# Shaping an antibody against a FeoA family protein

How does an antibody grip a surface with few large hydrophobic side chains? This site on a FeoA family protein from Desulfovibrionaceae is rich in glycine, serine and proline, with scattered charges and much exposed backbone.

Target sequence: MCSLCSHKPLSDFPSGSTVTIERFCDCAGGQCRCRLCALGLTPGTRVIVDSAGPGGCRIRVRGADLVIGQGMAEKVLASPVQN

Starting antibody Fv: VH: QVQLVQSGAEVQKPGASVKVSCKASGYNVTNLVFNWVRQATGQGLEWMGWMQYLEGETGYAQKFQGRVTLTRNTSISTAYMELTSLRSEDTAVYYCATYNLGGKNAGAGFDYWGQGTLVTVSS VL: DIQLTQSPSSLSASVGDSVTITCRASQGISNYLAWYQQRPGKVPEVLIYAASNRASGVPSRFSGSGSGTDFTLTISSLQPEDVATYYCQKNHGSSATFGQGTRLEIK

Every structure and every verdict on binding here comes from computation, with nothing measured. Numbering is sequential along each chain. Antibody residues are marked heavy or light, and all others belong to the target. Each round edits the incumbent, the best design so far.

## The Pro14 loop and the Gln70 helix

Light Ser30, in CDR-L1, rests against target Pro14. Which way does predicted affinity move with light Ser30 to His?

Upward, and the edit is kept. The histidine still touches Pro14 and hydrogen-bonds to both the side chain and backbone of Asp12. Its longer polar side chain probably reaches partners that serine cannot.

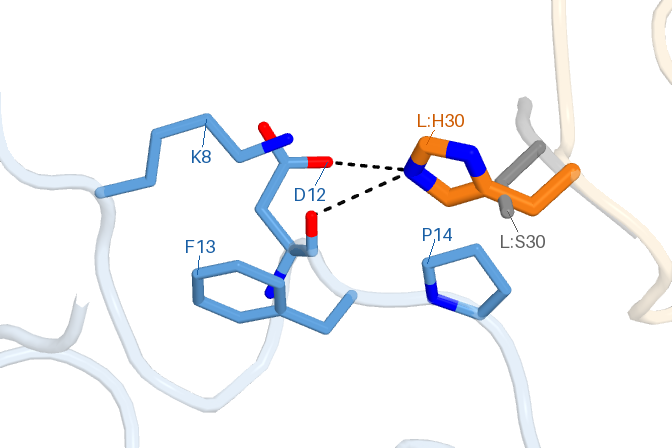
Light Ser30 to His, with the old side chain gray, the new one orange, and target Lys8, Asp12, Phe13 and Pro14 blue. In every panel, a dashed line is a polar contact in that particular model; the text follows the consensus of the predictions, so the two can differ.

Heavy Leu101 touches Gly56 and Val67, while light Tyr32 lies across residues 13–15, Ser51 and Ala52, hydrogen-bonding to the backbone of Phe13, Ser15 and Ala52. Does combining heavy Leu101 to Ile with light Tyr32 to Phe leave less predicted affinity than the incumbent has?

Yes, it leaves less, so both edits are dropped. Isoleucine adds contact with Cys57 and Arg58, but phenylalanine merely touches Phe13 and Pro14, and neighbouring light residues lose their bonds to Asp12 and Ser15. The missing hydroxyl is a plausible cause, though the edits are not separated.

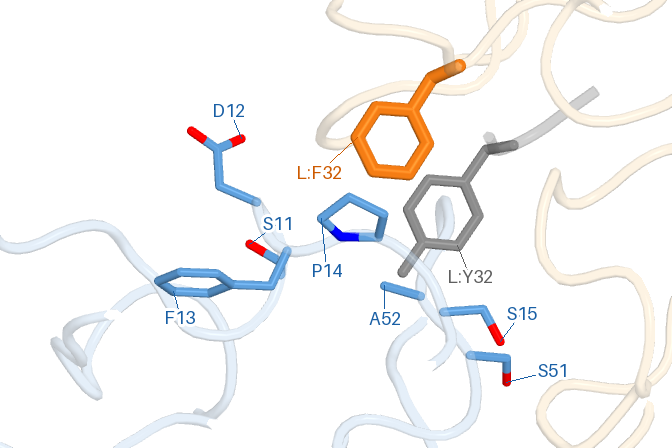
Light Tyr32 to Phe, beside target Phe13, Pro14, Ser15, Ser51 and Ala52.

Heavy Glu57 touches Gln70 and hydrogen-bonds to the backbone of Gln70 and Gly71. What is the predicted consequence of heavy Glu57 to His for target engagement?

Probably weaker engagement, so glutamate stays. Histidine finds no lasting contact, and heavy Trp50 loses touch with Gln70. A carboxylate likely suits the backbone NH groups at a helix's start better than an imidazole does.

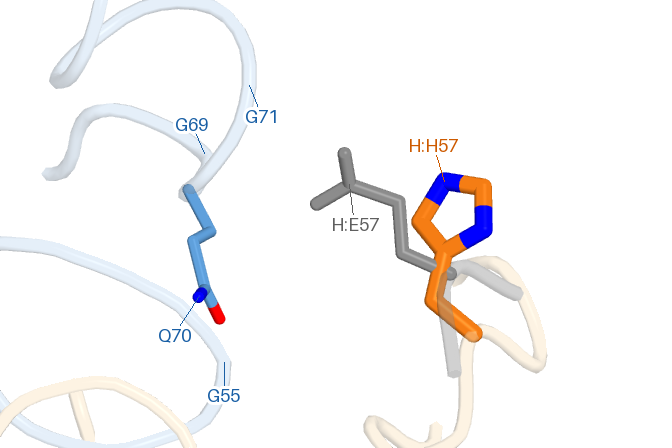
Heavy Glu57 to His, near target Gly55, Gly69, Gln70 and Gly71.

## The light chain between Ser51 and Asp12

Light Asn91 only grazes Ala52, Gly53 and Pro54. Where does light Asn91 to Arg stand relative to the incumbent in predicted binding?

Level with it, and the edit is not kept. Arginine hydrogen-bonds to Ser51 and leans on Pro54, but heavy Tyr99 stops packing against Gly53 and light His92 loses its bond to the Ser11 backbone. The gains and losses may cancel.

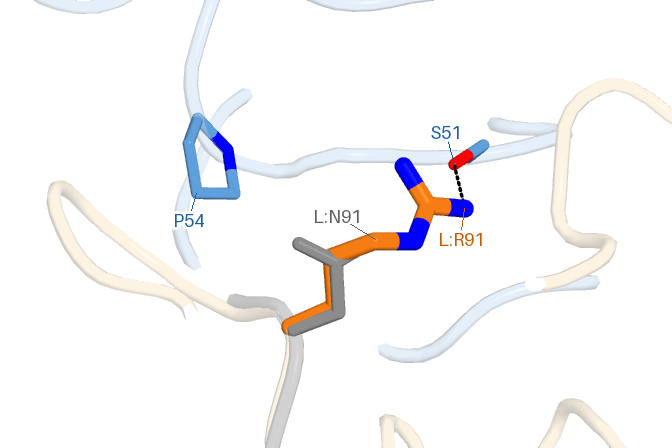
Light Asn91 to Arg, with target Ser51 and Pro54.

Light Tyr32 still spans the Pro14 loop and the Ser51 strand, bonding to the backbone of each. Does light Tyr32 to His weaken the modelled interaction?

No, it is predicted to tighten, and this becomes the incumbent. Histidine keeps only the hydrogen bond to the Phe13 backbone. Elsewhere, light Ser94 meets Gln70 and light His92 releases Ser11. A smaller polar ring may let the chains settle better, but the contacts alone do not explain the gain.

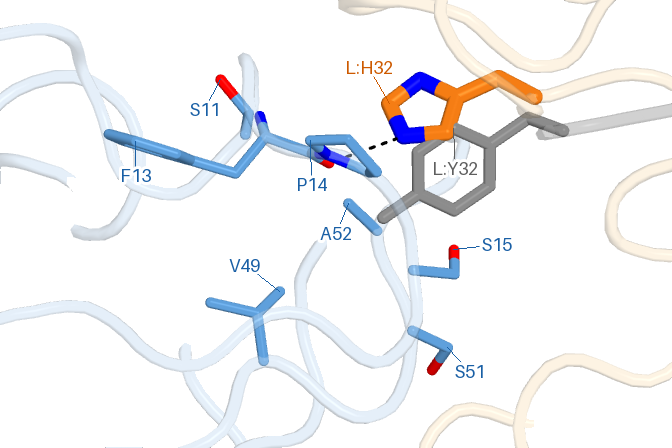
Light Tyr32 to His, among target Phe13, Pro14, Ser15, Ser51 and Ala52.

Light His30 now lies against Asp12, Phe13 and Pro14 and still bonds to Asp12. In which direction does the reversal, light His30 to Ser, send computed affinity?

Downward, so histidine remains. Serine hardly reaches these residues, and new contacts from heavy Tyr99 and light His92 do not make up the difference. This supports the idea that reaching Asp12 matters.

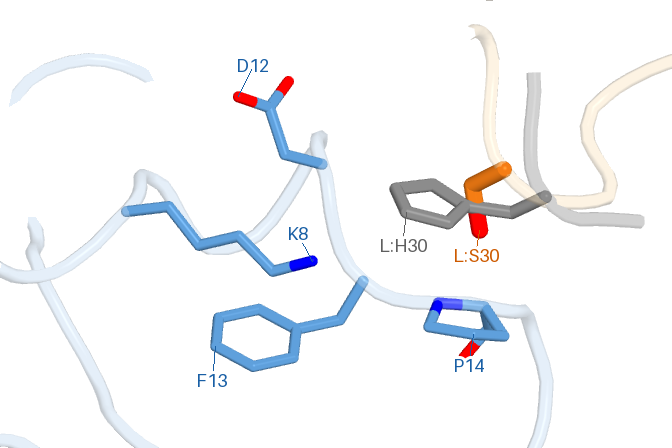
Light His30 to Ser, opposite target Lys8, Asp12, Phe13 and Pro14.

## Both chains around Pro54 and Pro14

Heavy Trp50 covers Pro54, Gly55 and Gln70, and light His32 bonds to the Phe13 backbone. Does a variant with heavy Trp50 to Tyr and light His32 to Ser retain less predicted affinity than the incumbent?

Yes, far less, and it is discarded. Tyrosine keeps the tryptophan's partners, whereas serine makes no stable contact and light His30 loses its bond to the Asp12 side chain. Serine may be too short to reach Phe13, although the heavy edit could share the blame.

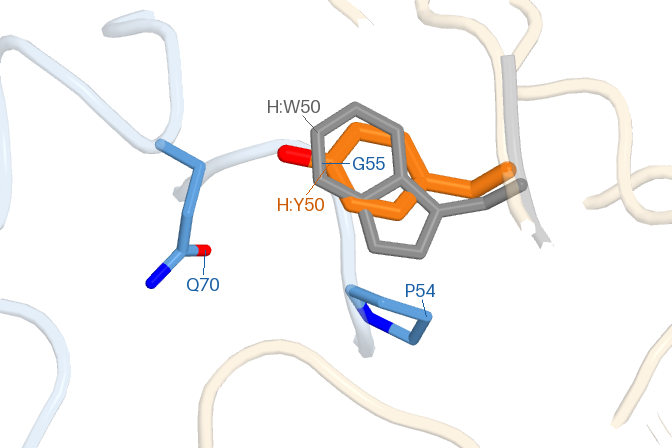
Heavy Trp50 to Tyr, against target Pro54, Gly55 and Gln70.

Heavy Gly107 brushes Ser51, while light Asn31 touches Pro14 and Ser15 and bonds to the Ser15 backbone. What should heavy Gly107 to Ser with light Asn31 to Arg do to engagement?

The prediction is much weaker engagement, and neither edit survives. Neither new residue holds the target, and heavy Ala106 leaves Arg58 as CDR-H3 contacts shift. Arginine may be too long for the Ser15 bond, or the heavy loop may need glycine's flexibility.

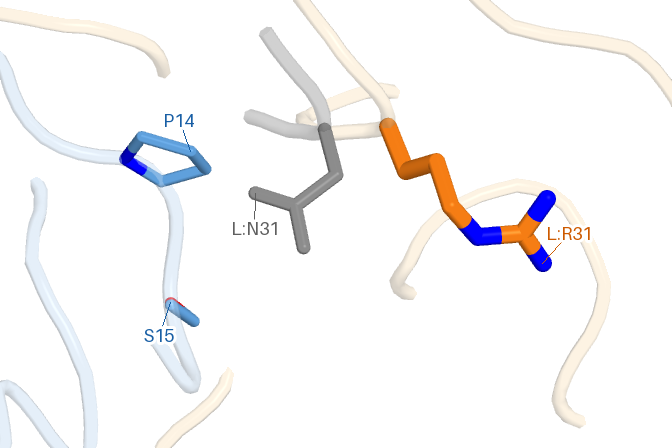
Light Asn31 to Arg, next to target Pro14 and Ser15.

Heavy Val33 touches Gly55, and light Gly93 skims Gly53, Pro54 and Gln70. Where does heavy Val33 to Thr with light Gly93 to Val place the design in predicted binding?

Ahead of the incumbent, and both edits are carried forward. Threonine hydrogen-bonds to the Pro54 backbone. The new valine nestles among Ser11, Ala52, Gly56, Gln70 and Glu74, and its backbone bonds to that of Gly55. Heavy Asn35 and heavy Phe110 close on Pro54, while heavy Glu57 gives up its helix contacts. A snugger fit around Pro54 probably helps, but neither edit can be credited alone.

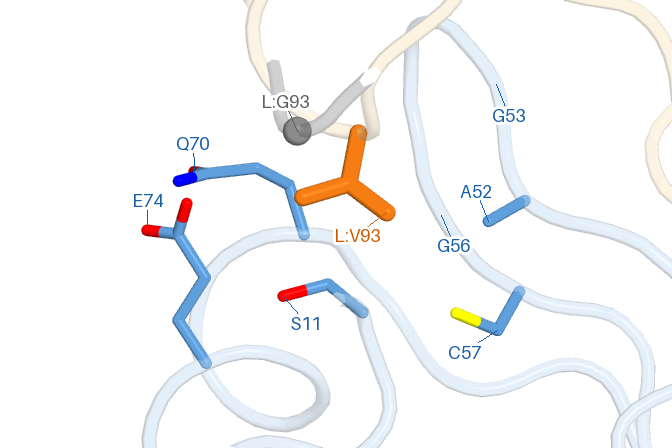
Light Gly93 to Val, with the old binder laid onto the new pose, among target Ser11, Ala52, Gly56, Gln70 and Glu74.

## CDR-H3 and the Arg58 strand

Heavy Asn105 has no regular partner on the target. Does heavy Asn105 to Val weaken the predicted interaction?

No, it is essentially unaffected, and the incumbent stands. Valine also finds no partner, though heavy Leu101 trades Gly55 for Cys57 and Arg58. This side chain probably lies outside the interface.

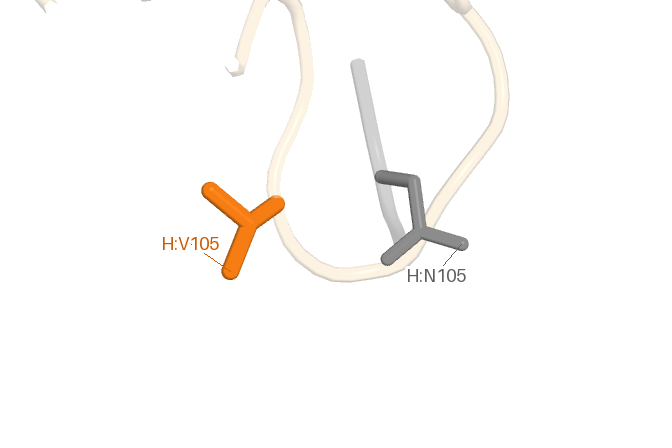
Heavy Asn105 to Val, with no target residue close enough to draw.

Heavy Gly103 bonds to Arg58 through its backbone, and heavy Ala106 sits against the same arginine. Which way does modelled affinity go with heavy Gly103 to Ser plus heavy Ala106 to Ile?

Down, so the pair is rejected. Serine preserves the backbone bond, but isoleucine loses contact with the target. New links, including a salt bridge from heavy Lys104 to Asp65, do not compensate. Added bulk at either position may disturb the loop's fit.

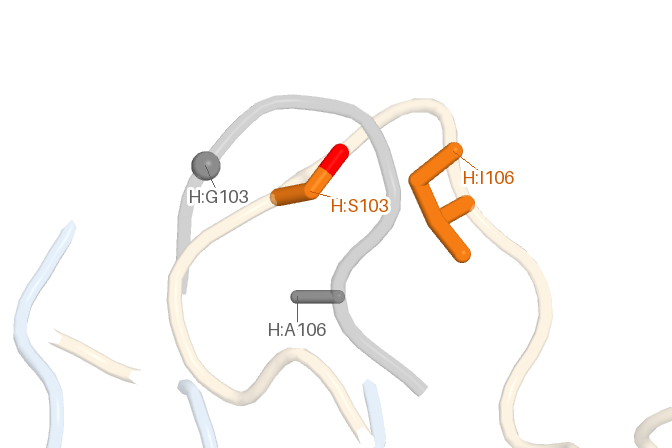
Heavy Ala106 to Ile and heavy Gly103 to Ser, with the old binder laid onto the new pose and no target residue near enough to draw.

Heavy Gly102 makes only glancing contact with Arg58 and Val67. Is heavy Gly102 to Asp expected to retain less affinity than the incumbent?

No, the predicted affinity is about the same, and glycine stays. Aspartate forms a salt bridge with Arg58 and touches Val67. The cost of stripping water from the charges may offset their attraction.

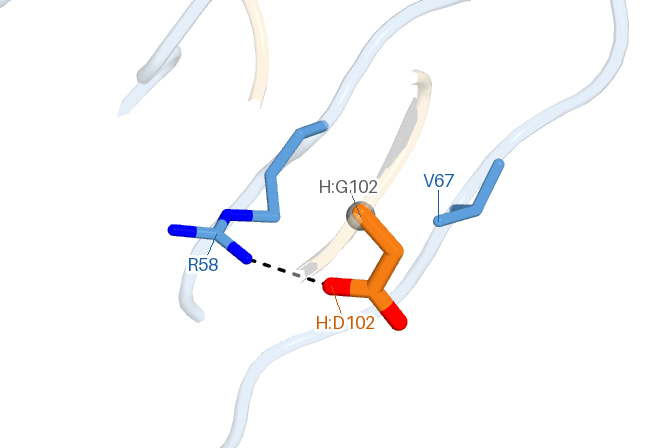
Heavy Gly102 to Asp, with target Arg58 and Val67.

## The edge of CDR-L3

Light Ser95 scarcely reaches Pro54. What consequence is predicted for light Ser95 to Val?

Probably no change in engagement, so the edit is left out. Valine is just as peripheral, and light Ala96 slips off Pro54. There seems to be little here for a hydrophobic group to cover.

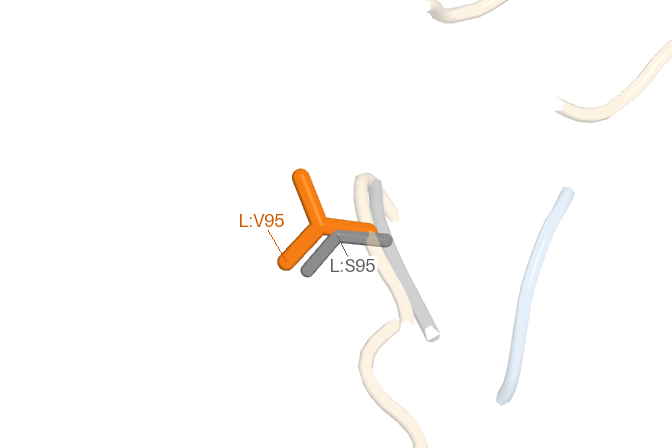
Light Ser95 to Val, with no target residue within drawing range.

Starting from that same serine at the fringe of Pro54, how does light Ser95 to Tyr compare with the incumbent in computed binding?

It comes out level, and serine is retained. Even this large ring only grazes Pro54. Light Ser94 exchanges packing for a hydrogen bond at Gln70, and light Ala96 again leaves Pro54. The position probably points away from the target.

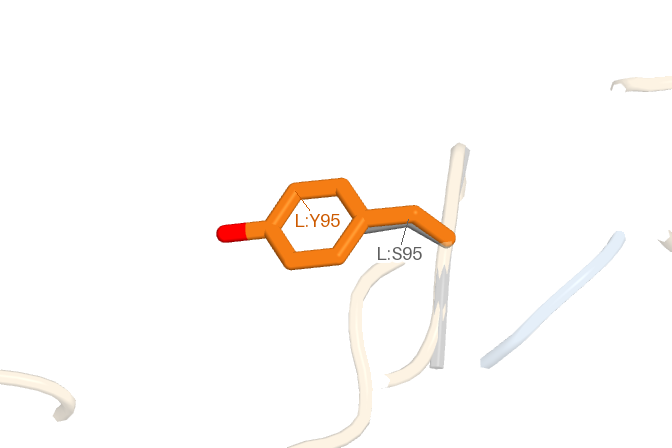
Light Ser95 to Tyr, with no target residue near enough to show.

## The Arg58 and Phe13 flanks

Heavy Asn105 remains free of the target, and heavy Ala106 rests on Arg58. Does heavy Asn105 to Val with heavy Ala106 to Ile weaken the modelled interaction?

Yes, it is predicted to weaken, and the incumbent holds. Valine has no steady partner, and isoleucine meets Asp50 instead of Arg58. Because the valine edit alone is neutral, isoleucine is the likely cause, perhaps being too bulky for alanine's place.

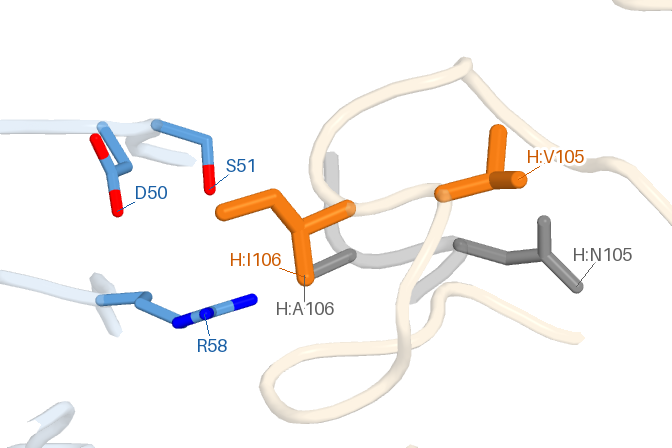
Heavy Ala106 to Ile and heavy Asn105 to Val, near target Asp50, Ser51 and Arg58.

Light His32 hydrogen-bonds to the Phe13 backbone. Where does predicted affinity move with light His32 to Phe?

Sharply downward, so histidine is kept. Phenylalanine lies against Phe13 and Pro14 but cannot form that bond. Although contacts also shift elsewhere, this single edit suggests that ring packing cannot replace a hydrogen bond here.

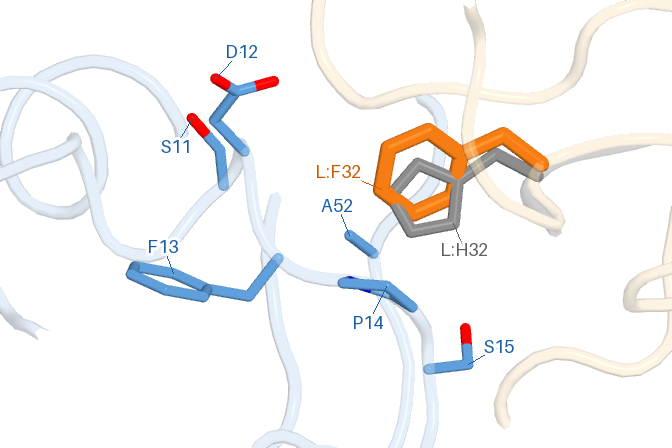
Light His32 to Phe, beside target Asp12, Phe13, Pro14, Ser15 and Ala52.

## The whole interface

The best design carries light Ser30 to His, light Tyr32 to His, light Gly93 to Val and heavy Val33 to Thr. It is predicted to bind far better than the starting antibody, with moderate confidence in the modelled interface.

Final sequence: VH: QVQLVQSGAEVQKPGASVKVSCKASGYNVTNLTFNWVRQATGQGLEWMGWMQYLEGETGYAQKFQGRVTLTRNTSISTAYMELTSLRSEDTAVYYCATYNLGGKNAGAGFDYWGQGTLVTVSS VL: DIQLTQSPSSLSASVGDSVTITCRASQGIHNHLAWYQQRPGKVPEVLIYAASNRASGVPSRFSGSGSGTDFTLTISSLQPEDVATYYCQKNHVSSATFGQGTRLEIK

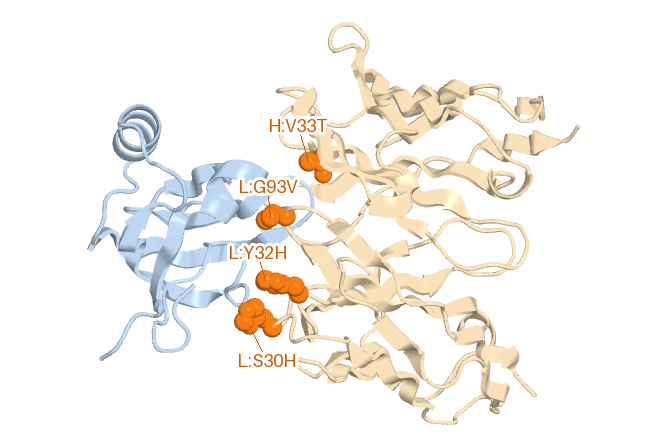
The final complex, with the target pale blue, the antibody pale orange and side chains that differ from the start as orange spheres.

What does this target want from a binder?

Along Asp12 to Ser15, the predictions favor polar side chains sized to reach the backbone: light His30 for Asp12, light Asn31 for Ser15 and light His32 for Phe13. At light 32, histidine outperforms tyrosine, and every variant lacking the Phe13 bond fares worse.

Around Pro54, they favor close enclosure. Heavy Trp50, heavy Tyr99 and heavy Phe110 supply aromatic surfaces, joined by the hydroxyl of heavy Thr33 and the compact hydrophobic light Val93, which are tested only as a pair. Glutamate is preferred to histidine at heavy 57, at least while it contacts the Gln70 helix. Along the Arg58 strand, the favored design uses heavy Leu101 against Gly56 and Val67, a backbone bond from heavy Gly103, and a small side chain at heavy 106.

The predictions argue against phenylalanine at light 32, serine at light 30 and isoleucine at heavy 106. Serine at light 32 and arginine at light 31 are suspect on paired evidence only. New charges at light 91 or heavy 102, and hydrophobic replacements at light 95 or heavy 105, bring no predicted gain.